Mutating a minibinder against a bacterial oxidative damage protection protein

The target was the bacterial oxidative damage protection protein: MATLKCSRCGQEREAVTNVAFYTGDVKDKLMANACQVCWDEWIKMQIMIINEYRLNLMDPKTDEFLNKQVLAFFNLDGGAKQASVDYVPPEGAE

The starting minibinder was: SPSILEMLKKLKEIAKRKGFTDDALREMIKELGIEDEADEVMQELKDIVAIGKALSDETLEKLLIFKFKVPPKDVKEAIEAIKEIIKQ

Computed backbone of the complex, before any changes:
Amino acid sequence: MATLKCSRCGQEREAVTNVAFYTGDVKDKLMANACQVCWDEWIKMQIMIINEYRLNLMDPKTDEFLNKQVLAFFNLDGGAKQASVDYVPPEGAE
Amino acid sequence: SPSILEMLKKLKEIAKRKGFTDDALREMIKELGIEDEADEVMQELKDIVAIGKALSDETLEKLLIFKFKVPPKDVKEAIEAIKEIIKQ
Repeated sequence: MATLKCSRCGQEREAVTNVAFYTGDVKDKLMANACQVCWDEWIKMQIMIINEYRLNLMDPKTDEFLNKQVLAFFNLDGGAKQASVDYVPPEGAE
Repeated sequence: SPSILEMLKKLKEIAKRKGFTDDALREMIKELGIEDEADEVMQELKDIVAIGKALSDETLEKLLIFKFKVPPKDVKEAIEAIKEIIKQ
């Protein structure tokens, strides 16, 4: 079992071995920085986020939102990024 | 490599005897001959089961299709297997 210093908890722990929910650059960052313990905690939080915000999993904005949330959860978002993309319906859709 | 449905169906049968445990997952992996993928498969299936416990069948269906790339034709059987695994 490979270990890493987890970017969220700071502990040297077994690395997460699959994050199939995520792809591309986000997947690469998570695989390099997330421990299994914090990943299990993220899965619980992701479930709560999906339920609380009633996310539409077919909407590409949902992917963008969840990507931002998981990177923030693991302190992998650079800290200074201001690109908050809350879902906002188009105003004056006429 | 076996499909997610094939893995879930095998895991369902083993879990009836052993419960949904690491041992059941390792037995499924051995029976399917995928020991070289064991760590990845265990994490993936644990995530799918955790999600299945907490989300509606409709939401679980969308996750299986769009995030786990389960063919739509397999989704109903996959959900049924997940629900049976959860009971164990």

All structures and binding outcomes described here came from computation, not experiment.

Step 1 introduced A50L and K67A into the binder, and the variant was predicted to bind far worse than the starting design, which remained the baseline. A50, on helix 3, had only grazed target I43 and I47, while K67, on helix 4, had rested against target F21 and formed a salt bridge with target D63. The variant could not be placed reliably on the target. Losing the salt bridge was a plausible cause, but the bulkier leucine may also have contributed.

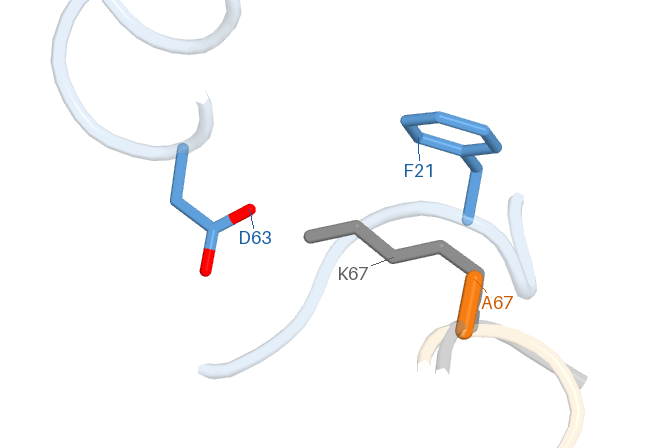
K67A overlaid on the baseline pose, with the old side chain gray, the new one orange, and target F21 and D63 blue. These views use one predicted model apiece and draw its polar contacts as dashes; a bond that most other predictions lack is treated as absent in the text.

Step 2, L55Y, was predicted to weaken binding greatly. Binder L55 sat in a loop, lightly touching target I47, I50 and N51. With tyrosine there, no dependable binding mode emerged, suggesting that the site had little room for a large aromatic ring.

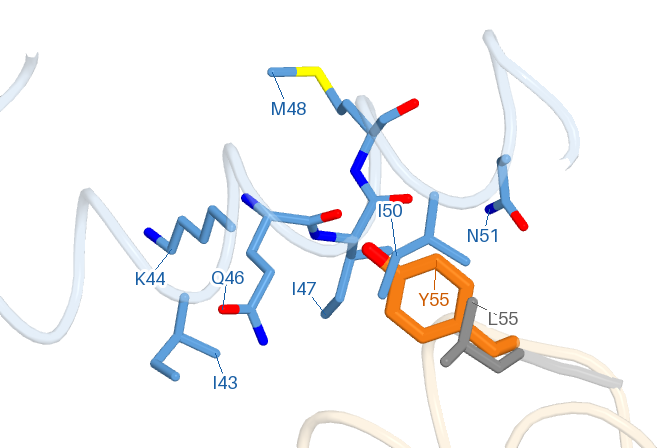
L55Y overlaid on the baseline pose near target I47, I50 and N51.

Step 3 paired A54G with K67D and underperformed badly in silico. Binder A54 had lain against target I47, and glycine both removed its methyl group and tends to loosen helices. Aspartate at binder position 67 reversed the charge facing target D63. Either mutation could explain why the modelled arrangement became uncertain.

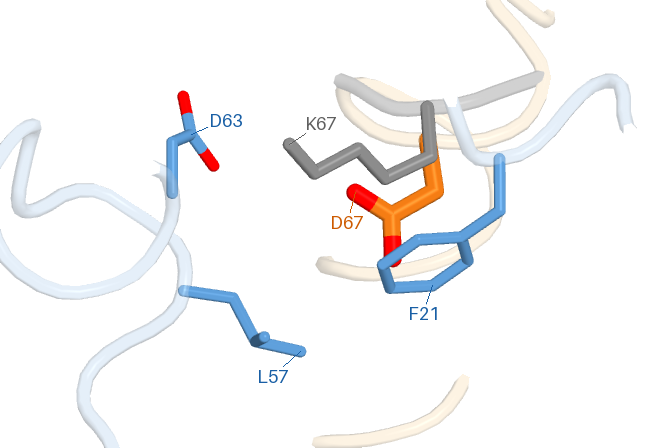
K67D superimposed on the baseline pose beside target F21, L57 and D63.

In step 4, I29A and E44M were predicted to strengthen binding, and both entered the baseline. Binder position 29, on helix 2, had no lasting target contact before or after. On helix 3, E44 had packed against target A20, whereas methionine only brushed target N18 and A20. Binder E40 also lost its packing against N18. These contacts did not explain the gain.

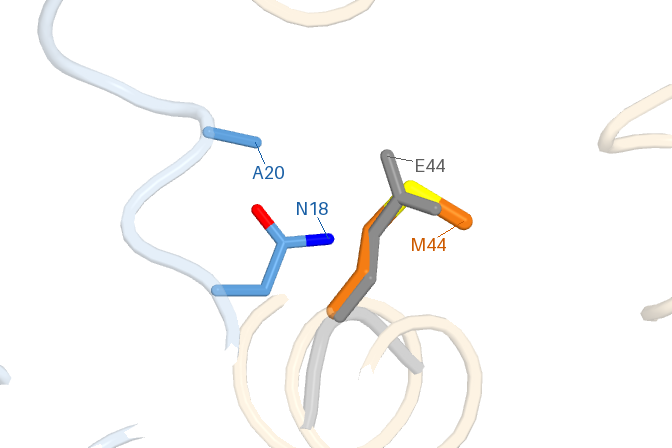
E44M with target N18 and A20.

Step 5 tried E40M with F68W, which was predicted to bind worse. Methionine kept the backbone hydrogen bond to target N18, an interaction that needs no particular side chain, and packed against N18 instead of T17. Binder F68 had covered target A20 and F21, but tryptophan met only F21, and binder Q43 lost contact with target V16. The larger ring may have fitted less well, though it was not tested alone.

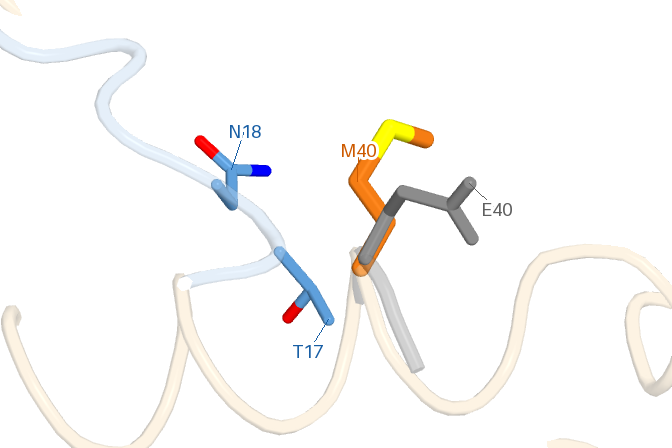
E40M with target T17 and N18.

Step 6 combined F20Y and I51M, outperformed the baseline in silico by a wide margin, and replaced it. Neither residue at binder loop position 20 held a steady target contact. M51, on helix 3, touched target F21 and I47 just as isoleucine had. Elsewhere, binder E40 and M44 gained packing against target N18 and A20, respectively, and binder K67 gained a hydrogen bond to the backbone of target F21. Flexible, unbranched methionine may have let the helices settle more closely, but its effect could not be separated from that of F20Y.

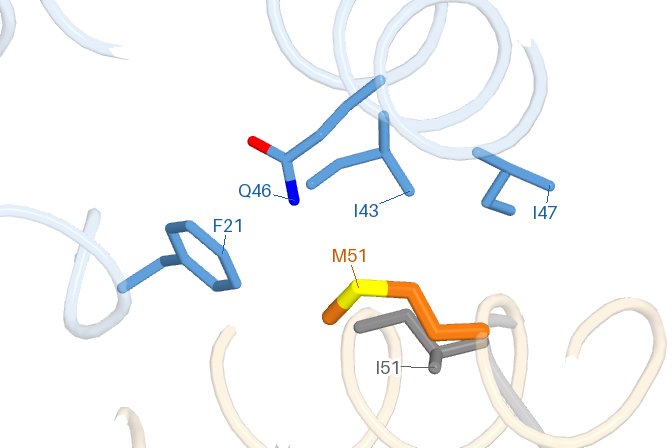
I51M among target F21, I43, Q46 and I47.

L63F, in step 7, was predicted to destabilize the complex. Binder L63, on helix 4, had nestled against target F21 and L57. Phenylalanine kept both and also reached target I50, but binder M51 lost target F21, binder L55 lost target I50, and binder E40 shifted its packing from target N18 to T17. The ring seemed to win its new contact by crowding its neighbours.

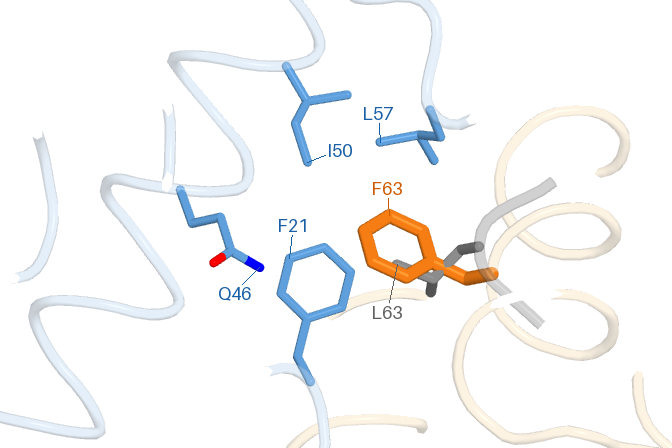
L63F among target F21, Q46, I50 and L57.

Step 8 made A50R, which was predicted to stabilize the complex and was carried forward. Where alanine had scarcely reached the target, arginine lay along target D40 and I43 and formed a salt bridge with D40. Its long hydrocarbon stem and positive tip probably suited a spot where a hydrophobic residue adjoined an acid. Binder K67 also gained a hydrogen bond to the backbone of target L57, although binder E40, Q43 and M44 lost packing against target N18, W39 and A20, respectively.

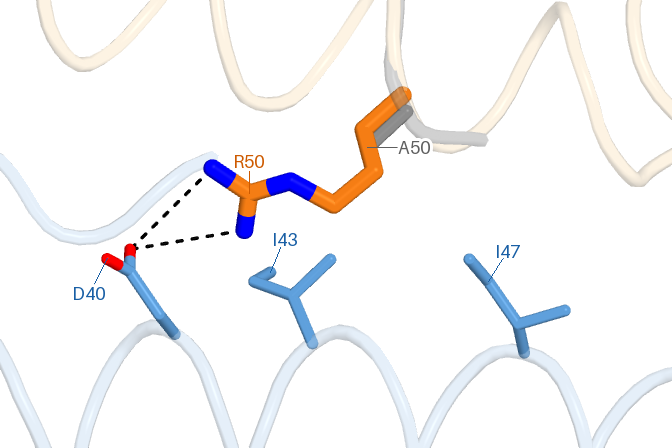
A50R with target D40, I43 and I47.

Step 9 brought K62H and K67R to helix 4, and the pair underperformed in silico. Histidine touched target M58 as lysine had. Arginine preserved the salt bridge with target D63 and the contact with F21, but gave up both packing and the backbone hydrogen bond at target L57. Positive charge alone may therefore not have been enough at position 67, although K62H could have shared the blame.

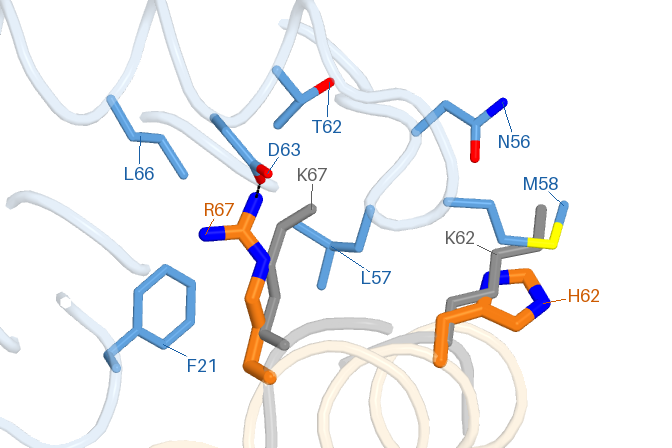
K67R and K62H with target F21, L57, M58 and D63.

In step 10, D47L and F66K were predicted to weaken binding severely. Binder D47 had hydrogen-bonded to target W39 and packed against I43, despite lying near the like-charged target D40. Leucine removed that charge but could not make the hydrogen bond. Lysine put a charge where binder F66 had covered the hydrophobic target residues L57 and M58. Without a trustworthy model of the complex, both explanations stayed open.

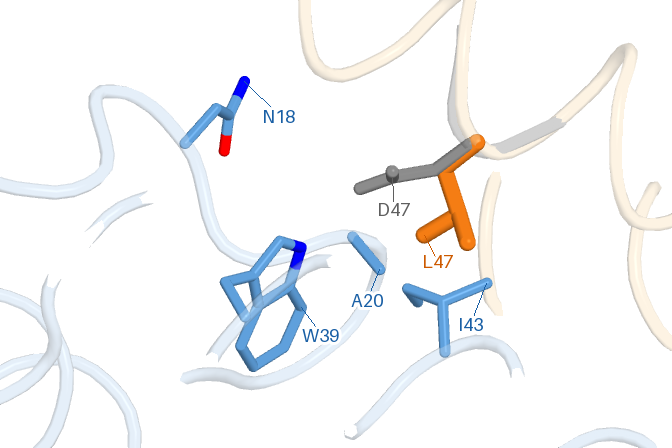
D47L overlaid on the baseline pose near target N18, A20, W39 and I43.

Step 11, D39N, left predicted binding about the same and was not kept. On binder helix 3, asparagine retained the packing and backbone hydrogen bond with target T17 while losing contact with target M1. Neither that contact nor the negative charge appeared important.

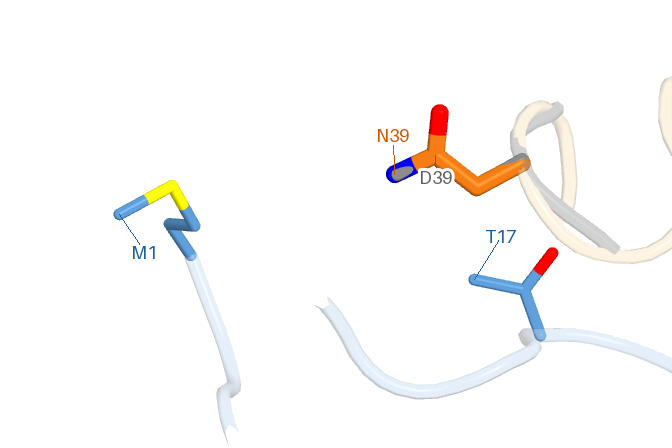
D39N with target M1 and T17.

F66Y and K67V together, in step 12, were predicted to bind far worse, and the binder's position became uncertain. Short, uncharged valine could reproduce neither lysine's salt bridge with target D63 nor its hydrogen bond to the target L57 backbone. Tyrosine added a polar hydroxyl near target L57 and M58. The result fitted a need for lysine without isolating it.

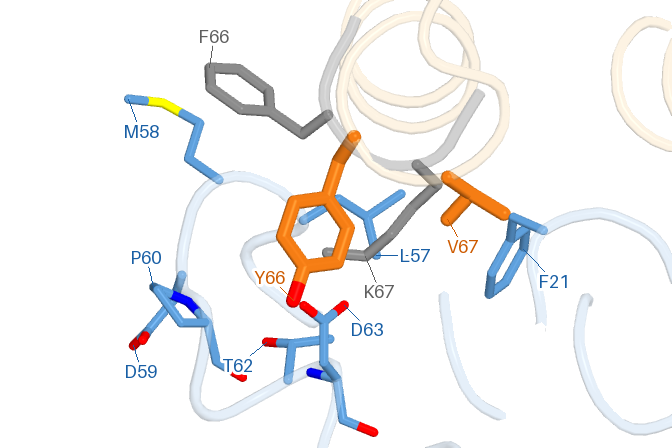
K67V and F66Y superimposed on the baseline pose near target F21, L57, M58 and D63.

Step 13 made F66E alone, which was predicted to weaken binding. Glutamate still touched target M58 but no longer L57, while binder E40 picked up packing against target T17. A carboxylate was probably a poor substitute for a nonpolar ring over these greasy side chains.

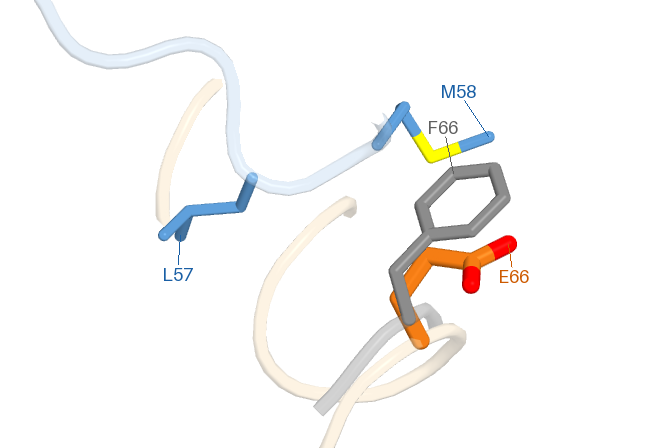
F66E with target L57 and M58.

Step 14 coupled E40I with M51N and was predicted to destabilize the complex greatly, leaving no reliable docked structure. Binder E40 had made a backbone hydrogen bond to target N18, and binder M51 had packed against target I47. Short, polar asparagine would be ill suited to covering isoleucine, though the branched side chain at position 40 might also have disturbed the fit.

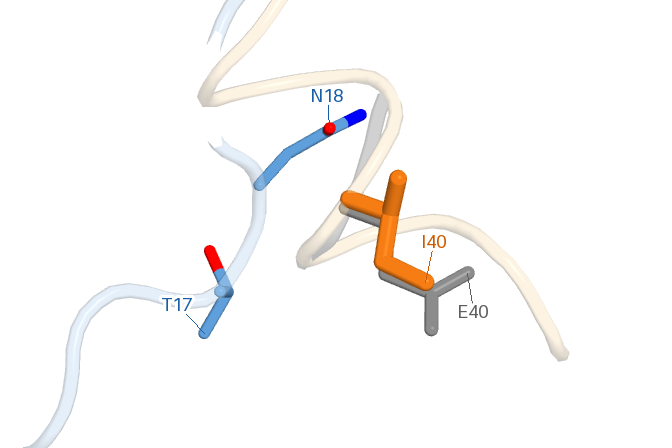
E40I overlaid on the baseline pose beside target T17 and N18.

Step 15, L63I with F66V, performed about as well as the baseline in silico and was not adopted. Isoleucine kept leucine's contacts with target F21 and L57, while valine held target M58 but lost L57. Binder K67 lost its hydrogen bond to the target backbone, but binder Q43, M44 and R50 gained packing against target W39, A20 and I47, respectively. The gains may have offset the losses, with both mutated positions remaining nonpolar.

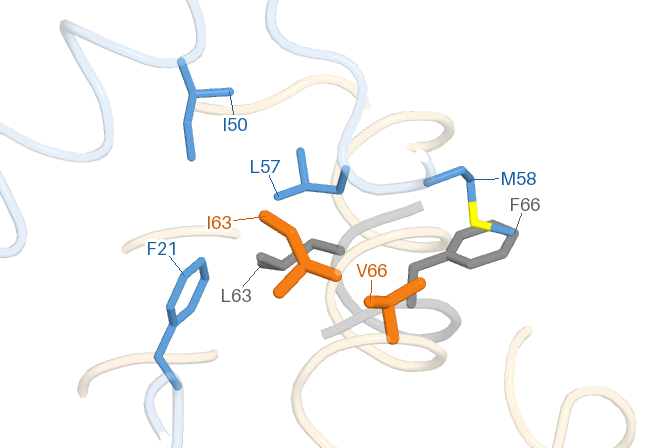
L63I and F66V with target F21, I50, L57 and M58.

In step 16, R50F and F66Q underperformed heavily in silico. Phenylalanine spread over target I43, K44 and I47 but forfeited the salt bridge with target D40. Glutamine still reached target L57 and M58, now offering them a polar amide. Binder K67 lost its hydrogen bond to target L57, although binder E40 and M44 regained packing. Added contact apparently could not make up for mismatched chemistry at one or both sites.

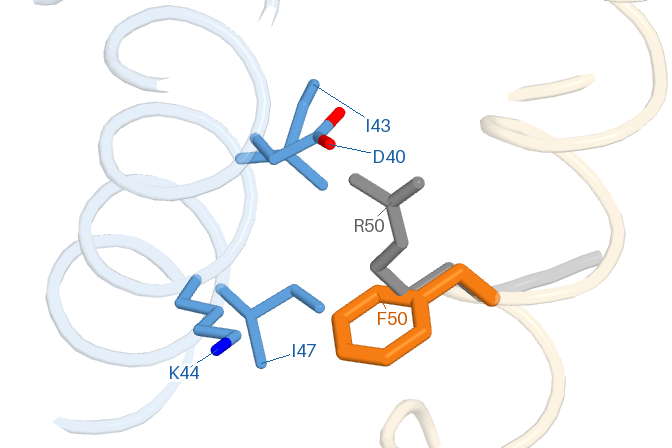
R50F with target D40, I43, K44 and I47.

Step 17 joined M51N to L55I, and the variant was predicted to bind much worse, with no credible placement on the target. Binder M51 and L55 had covered target I47 and I50, respectively. As in step 14, a polar residue at position 51 was suspect, but isoleucine's branching near the backbone could also have strained the loop.

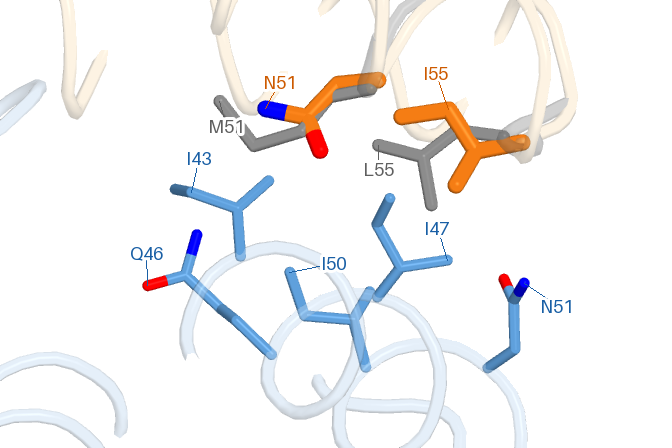
M51N and L55I overlaid on the baseline pose near target I47, I50 and N51.

Step 18 introduced D47Y and F68Y, which were predicted to weaken binding sharply, and the bound geometry was unresolved. A bulky ring replaced the small acid that had hydrogen-bonded to target W39, and a hydroxyl was added to the ring facing target A20 and F21. Crowding at either site was a possible cause.

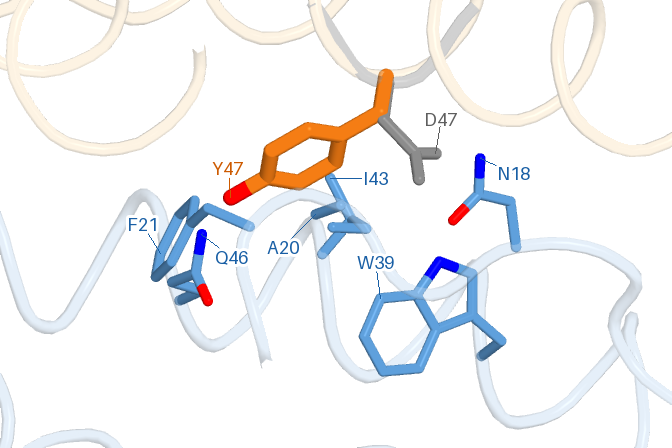
D47Y superimposed on the baseline pose near target A20, F21, W39 and I43.

The best design overall was the baseline set in step 8, carrying F20Y, I29A, E44M, A50R and I51M. It was predicted to bind far better than the starting design, and its sequence was: SPSILEMLKKLKEIAKRKGYTDDALREMAKELGIEDEADEVMQMLKDIVRMGKALSDETLEKLLIFKFKVPPKDVKEAIEAIKEIIKQ

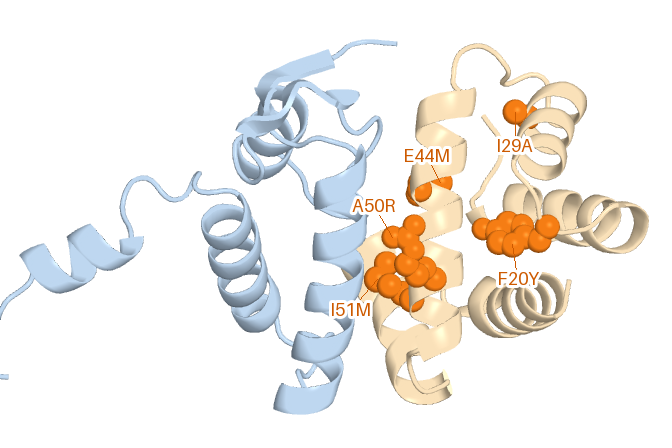
The whole final complex, with the target pale blue, the binder pale orange, and side chains that differ from the start as orange spheres.

The predictions favored a binder that covered the target's hydrophobic surface with helices 3 and 4 and met the flanking acids with positive charges. Binder R50, paired with target D40, was the only gain traced to a single mutation. Binder K67 engaged target D63, F21 and L57, and every replacement underperformed in silico, even arginine, though each came with a second mutation.

Between those charges, the models preferred nonpolar binder side chains: M51 and A54 against target I47, L55 against I50, leucine or isoleucine at 63 against F21 and L57, phenylalanine or valine at 66 against M58, and F68 against A20 and F21. Binder D47 supplied a hydrogen bond to target W39, while binder positions 39 and 40 held target T17 and N18 through backbone hydrogen bonds, with no charge needed at 39.

Single mutations argued against aromatic rings at binder positions 55 and 63 and against an acid at 66. Less directly, paired mutations argued against asparagine at 51, other polar residues at 66, and larger side chains at 47 and 68. Overall, the predictions favored matching each site's size and chemistry over simply adding contact.